User: The target is a bacterial serine acetyltransferase, an enzyme of cysteine synthesis, and the binder is a nanobody.

Target sequence: MSLKECFTLDIYSRTKNFPGFGFILKNLIFDPGYRVVVYYRLSIFFKRLQFLKLFFYLISKLIIIRLCRVPGVELRTQFDIGEDLKVYHPHDIVIGAGARVGKNVTIFNGVTLGARILKELDETQENLTRYPVVGDGVTIFSGAKIIGPVTVGNNSIVGANSVVNKSFPERSVIAGAPARLITIRKGGSQ

Starting nanobody: QVQLQESGGGLVQAGGSLKLSCTASGLDISDNILGWFRQIARKKREFVASIYPYVDYTNYLDSVKGRFIISRDDAKNTLYLQMNSLKPEDTAVYYCAALVTITDDGPPDDKLYWGQGTQVTVSS

Backbone model:
Amino acid sequence: MSLKECFTLDIYSRTKNFPGFGFILKNLIFDPGYRVVVYYRLSIFFKRLQFLKLFFYLISKLIIIRLCRVPGVELRTQFDIGEDLKVYHPHDIVIGAGARVGKNVTIFNGVTLGARILKELDETQENLTRYPVVGDGVTIFSGAKIIGPVTVGNNSIVGANSVVNKSFPERSVIAGAPARLITIRKGGSQ
Amino acid sequence: QVQLQESGGGLVQAGGSLKLSCTASGLDISDNILGWFRQIARKKREFVASIYPYVDYTNYLDSVKGRFIISRDDAKNTLYLQMNSLKPEDTAVYYCAALVTITDDGPPDDKLYWGQGTQVTVSS
């Protein structure tokens, strides 16, 4: 991921052309969800620079500290989040350290992608994730909690305030606490 | 009762290939994270590969990346491990595993089920 991509990866869907500087600056100023995602991308970029490693590591940490001062936004995952992440109302969002998030995902305020403690885990099981995997094109509405070693299949919708504690196939419409499958969306071919 | 049964192990020369299978009974694997582990003699069981339901996410032990391919066939309730370019270091008992979330009337709980293992021996 290049420095330029820190600013462009998450707004391609908003234009058919490569976004220009003015469009990027406008969104940095007026779209707090885009701004939070850019901070996240920049922290990863500086953390991965090899030259002057201590200097860039400190810059990465300063960016993370700045991000954490936004009320309740913790993008903590150790894995790359897919391109075109949309965050609306960036408050009370937690993406835990082991969570995986695909491309074109939309996340609203109050969303948690969190771990569940696996009972009686031993050394041989430590590589199995305790965190959720969210597929490509998923929309996660306000307050949804996706907890534990579960998968939300591609192009699914997770309803507001849902508690997802099991896996759901692609194109699922999911709601409730505990969450239930409401319907399967008709798949789009293109 | 949940049971996992491995098959497909055996003796093979270095550079050869084997395909392991793991068939589940008492469990529908379509919703579950599945994995392969191995136990080299007198060592602890180590992670080899895992595959997630409903998305194209797999994880591999670094030493097997590019050589081993994990796959699943949910219709046959079967997990596979295609092992290519085998080395003597890959000699081990291979176990399949399924991570099952129990959501009965209590708090959710996760349980790891194991197969009985199949021996893979790679001669030099």

What is the site like?

Expert: It is mostly loops, plus the target's helical L128 and T129, and mixes nonpolar side chains with charged ones. Numbering runs sequentially along each chain, without an antibody scheme. All structures and binding effects here are computed, not measured, and may be mistaken.

User: What does P53T do in the nanobody's CDR2?

Expert: P53 rests against the target's T151 and hydrogen-bonds to it through the backbone. The variant ranks lower. Threonine keeps the bond but loses the packing, so proline's ring probably helps by fitting there and stiffening the loop.

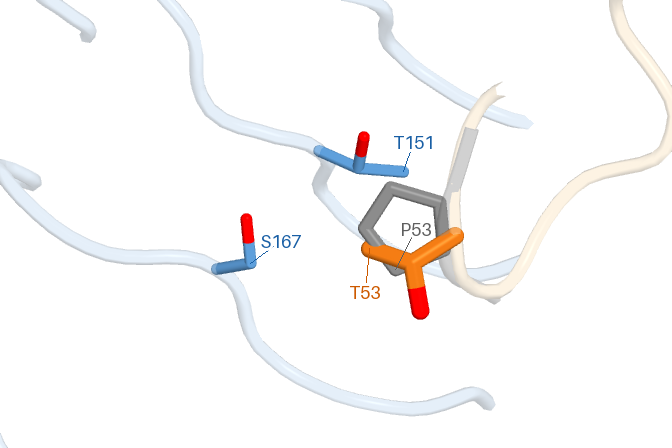
P53T near the target's T151 and S167, with the old side chain gray, the new one orange and target residues blue. Here and below, any dashes link polar atoms that lie close in one sampled model; the discussion ignores those that don't recur across predictions.

User: And D31E in CDR1, with T103E and D110P in CDR3?

Expert: D31 and T103 only graze the target's S167 and N165, while D110 forms a salt bridge with its R116 and meets L118 and P149. Computed binding goes up, making this the working design. The pose shifts, P110 leans on R116, and the nanobody's framework gains contacts with the target's L121, Q125 and T129. Better seating may outweigh the lost salt bridge, though no single replacement can be credited.

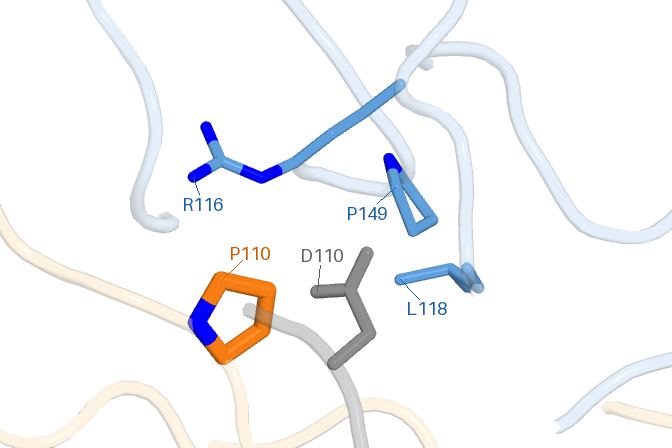
D110P beside the target's R116, L118 and P149.

User: How about S50Q, Y52W and D105M?

Expert: In CDR2, S50 brushes the target's L128, and Y52 lies against its V133, P149 and V150 while hydrogen-bonding to the Y131 backbone. D105 has no lasting contact. Predicted affinity falls sharply. Tryptophan keeps the packing without that bond, Q50 barely reaches the target, and M105 stays free. Nanobody F47 and P53 lose contacts, perhaps because the added bulk displaces them.

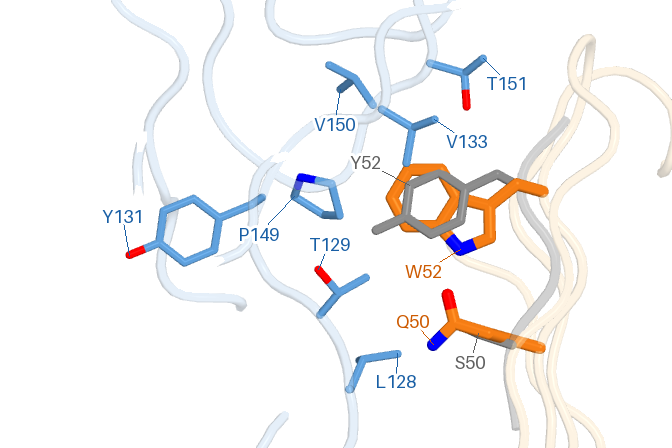
Y52W and S50Q by the target's L128, Y131, V133 and P149.

User: What happens with Y54I and P110Y?

Expert: Y54 covers the target's T151, S167, F168 and P169, and P110 touches R116. This pair is predicted to bind much worse. Y110 adds contacts, including a hydrogen bond to the target's N165 backbone, but I54 loses S167 and F168. Isoleucine may be too short to span that patch.

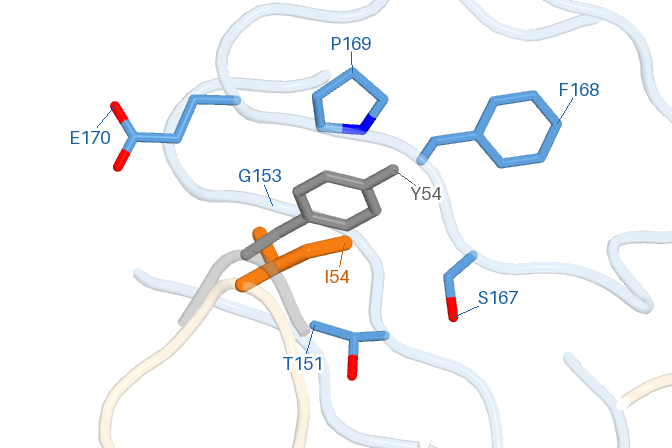
Y54I facing the target's T151, S167, F168 and P169.

User: And P110I alone?

Expert: Proline's partner is the target's R116. Computed binding hardly moves, so proline stays. Isoleucine also reaches the target's L118 and P149, but nanobody L99 loses L118, which may even out the exchange.

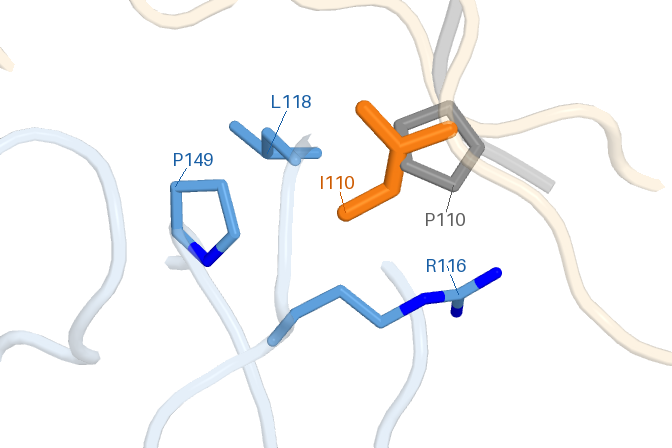
P110I next to the target's R116, L118 and P149.

User: What about Y52L with Y54F?

Expert: These tyrosines cover the target's patches around V133 and F168, respectively. The variant ranks far lower, and no reliable binding arrangement emerges. Both hydroxyls and one ring are gone, but their effects cannot be separated.

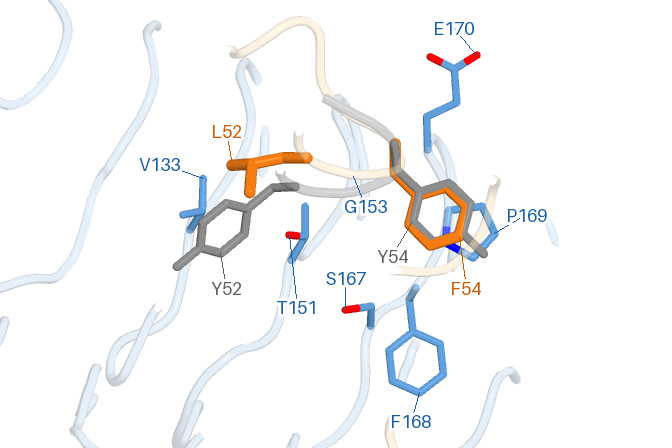
Y54F and Y52L near the target's V133, T151, F168 and P169.

User: How do L99W and G106Y fare in CDR3?

Expert: L99 sits against the target's L118 and P149, while G106 has no steady partner. Predicted affinity is about level, and neither is kept. W99 trades L118 for T129, and Y106 stays free. Nanobody Y52 loses its hydrogen bond and some packing, possibly offset by new contacts from nanobody I33 and D109.

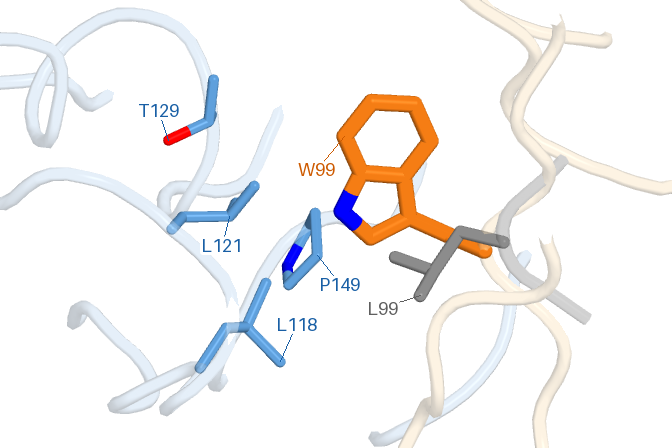
L99W among the target's L118, L121, T129 and P149.

User: And Y52R, G106A and L112G?

Expert: Y52 bonds to the target's Y131 backbone amid nonpolar neighbors, G106 is free, and CDR3's L112 meets the target's E120 and L121. Computed binding goes down. R52 bonds to the Y131 and V150 backbones but packs less, G112 scarcely touches E120, and A106 contacts nothing steadily. The new polar bond apparently cannot make up for the lost nonpolar contact.

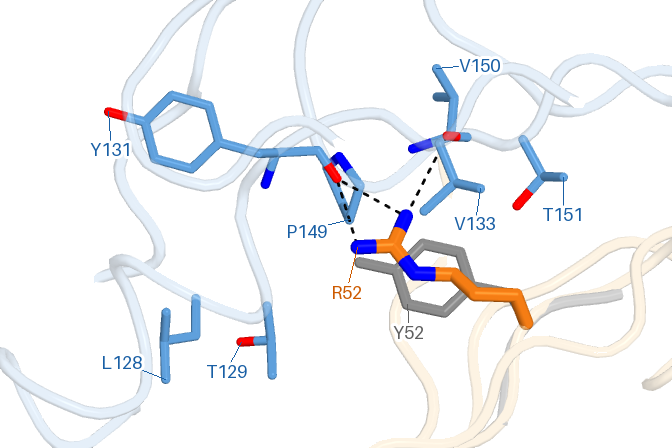
Y52R beside the target's Y131, V133, P149 and V150.

User: What follows from P53E with Y54G?

Expert: Both original residues contact the target's T151, with Y54 extending to P169. Predicted affinity drops steeply, and the nanobody cannot be placed with confidence. Removing both rings plausibly loosens the loop and strips its packing surface.

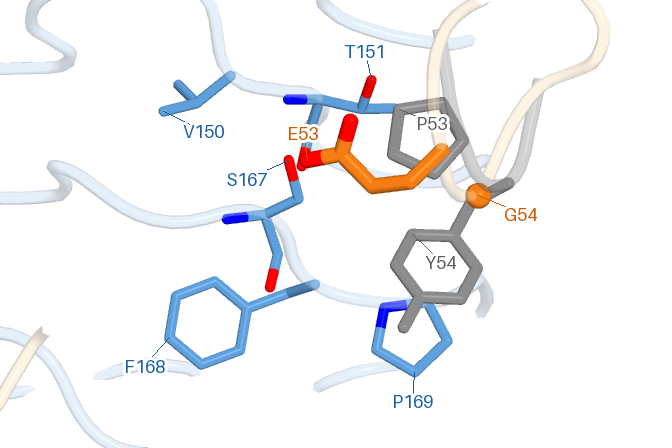
Y54G and P53E, overlaid on the earlier design's pose, near the target's T151, F168 and P169.

User: And Y54M by itself?

Expert: The tyrosine spans the target's T151 and S167 through P169. With methionine, the nanobody is predicted to bind far worse, and its placement is uncertain. This isolates position 54 and suggests that a flexible nonpolar chain cannot stand in for tyrosine's flat ring.

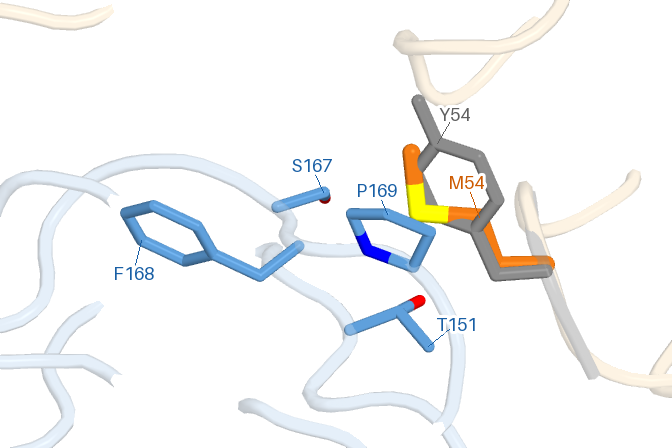
Y54M by the target's T151, S167, F168 and P169.

User: What about Y52L with Y54L?

Expert: Y52 normally meets the target's Y131, V133, P149 and V150, and Y54 its F168 patch. The variant ranks much lower, again without a dependable pose. Leucine is nonpolar but probably lacks the reach and shape these surfaces need.

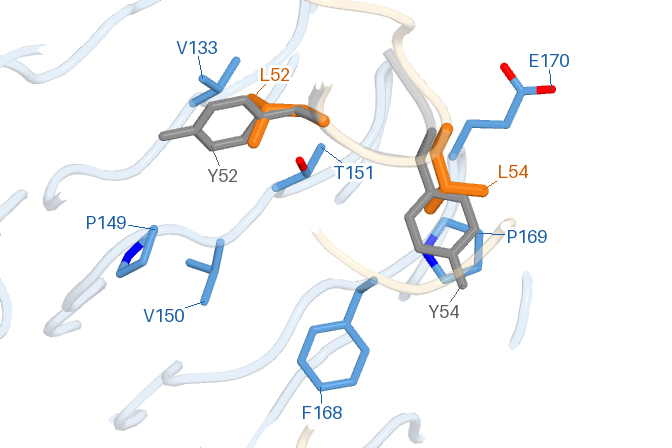
Y52L and Y54L, overlaid on the earlier design's pose, near the target's V133, P149, T151 and F168.

User: How about V55I, T58I and P110F?

Expert: In CDR2, V55 touches the target's T151 and T58 skims its R100, while P110 meets R116. Computed binding goes down. I55 adds the target's V133 and G153, F110 spreads over G148 through V150 and N165, and I58 loses contact. Nanobody Y52 and F47 lose interactions, so the larger side chains may unsettle the existing fit.

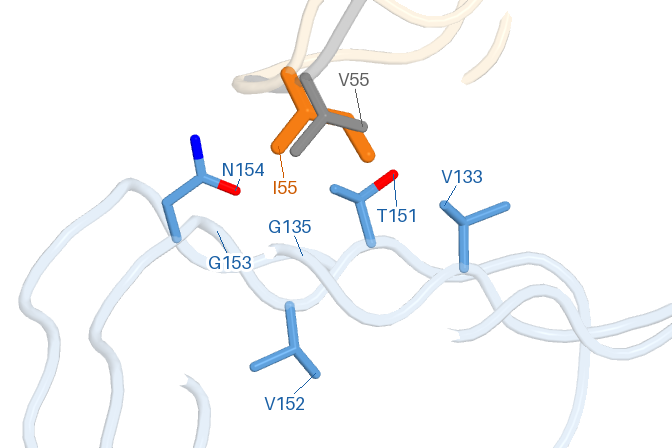
V55I near the target's V133, T151 and G153.

User: And Y52L, Y57R and N59L, all in CDR2?

Expert: Y52 occupies the target's V133 patch, Y57 lies against R100 and V133, and N59 hydrogen-bonds to R100 and the L128 backbone. Predicted affinity falls. L52 retains only V133, R57 makes glancing contacts, and L59 packs without hydrogen bonds. Those losses could contribute, as could putting a positive charge near the target's R100.

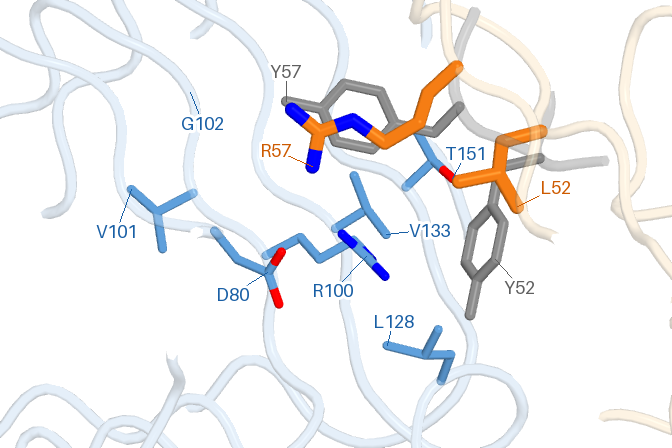
Y52L and Y57R near the target's R100, V101 and V133.

User: What do E31D, N32S and D109R do?

Expert: In CDR1, E31 grazes the target's S167 and N32 has no steady partner. CDR3's D109 forms a salt bridge with the target's R116. The variant ranks about the same and is set aside. The CDR1 contacts are unchanged and R109 barely meets R116, so the bridge seems dispensable in this combination.

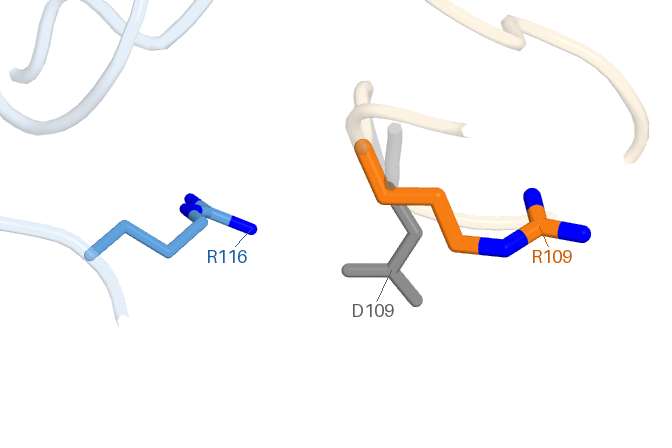
D109R beside the target's R116.

User: And S50N with Y57S?

Expert: S50 lightly touches the target's L128, and Y57 rests on its R100 and V133. The pair is predicted to bind better and becomes the working design. N50 hydrogen-bonds to the L128 backbone, S57 keeps V133, and nanobody W114 gains a hydrogen bond to the target's E120. Asparagine's amide may have just the reach needed, though neither replacement is tested alone.

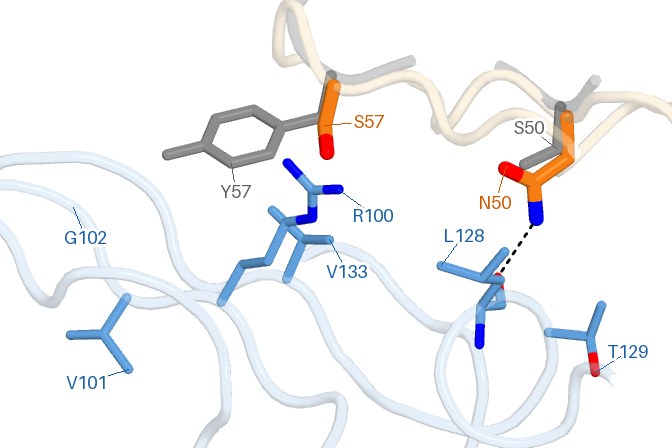
Y57S and S50N near the target's R100, L128 and V133.

User: What about D105G in CDR3?

Expert: D105 has no lasting contact with the target. Computed binding goes up, and the replacement is kept. Glycine makes no steady contact either, so the contacts do not explain the gain.

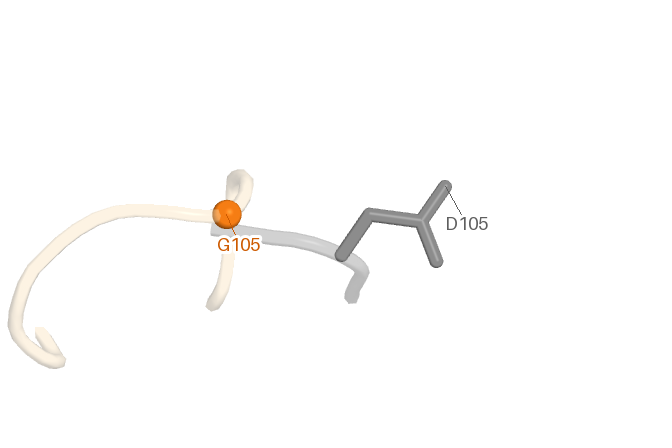
D105G, with the old binder overlaid on the new pose and no target residue close enough to draw.

User: Which design comes out best overall?

Expert: The one carrying D31E, S50N, Y57S, T103E, D105G and D110P. It ranks far higher than the start, with a confidently modelled interface.

Final nanobody: QVQLQESGGGLVQAGGSLKLSCTASGLDISENILGWFRQIARKKREFVANIYPYVDSTNYLDSVKGRFIISRDDAKNTLYLQMNSLKPEDTAVYYCAALVTIEDGGPPDPKLYWGQGTQVTVSS

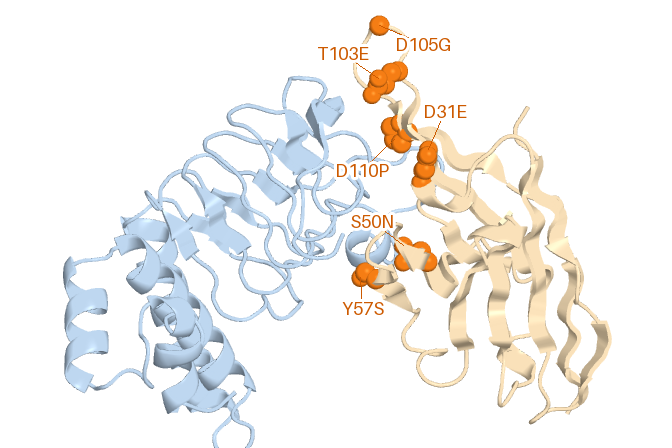
The final complex, with the target pale blue, the nanobody pale orange and side chains that differ from the start as orange spheres.

User: So what does this target want from a binder?

Expert: The predictions favor a CDR2 with Y54 across the target's S167 through P169 and P53 against T151, the two positions best supported by single replacements. They also favor Y52 by the target's V133, P149 and V150, although it is only ever replaced alongside other residues. Short amides at nanobody positions 50 and 59 suit the target's L128 backbone, and serine suffices at 57 when paired with N50.

In CDR3, the favored design has proline at 110 against the target's R116, where isoleucine does about as well, leucines at 99 and 112 by the target's L118 and L121, and glycine at 105. Framework F37 and F47 add nonpolar contact along the target's L121 to T129 stretch.

The predictions argue against giving up the rings at nanobody positions 52 through 54, and against adding bulk merely to collect contacts, since gains at one position often come with losses nearby.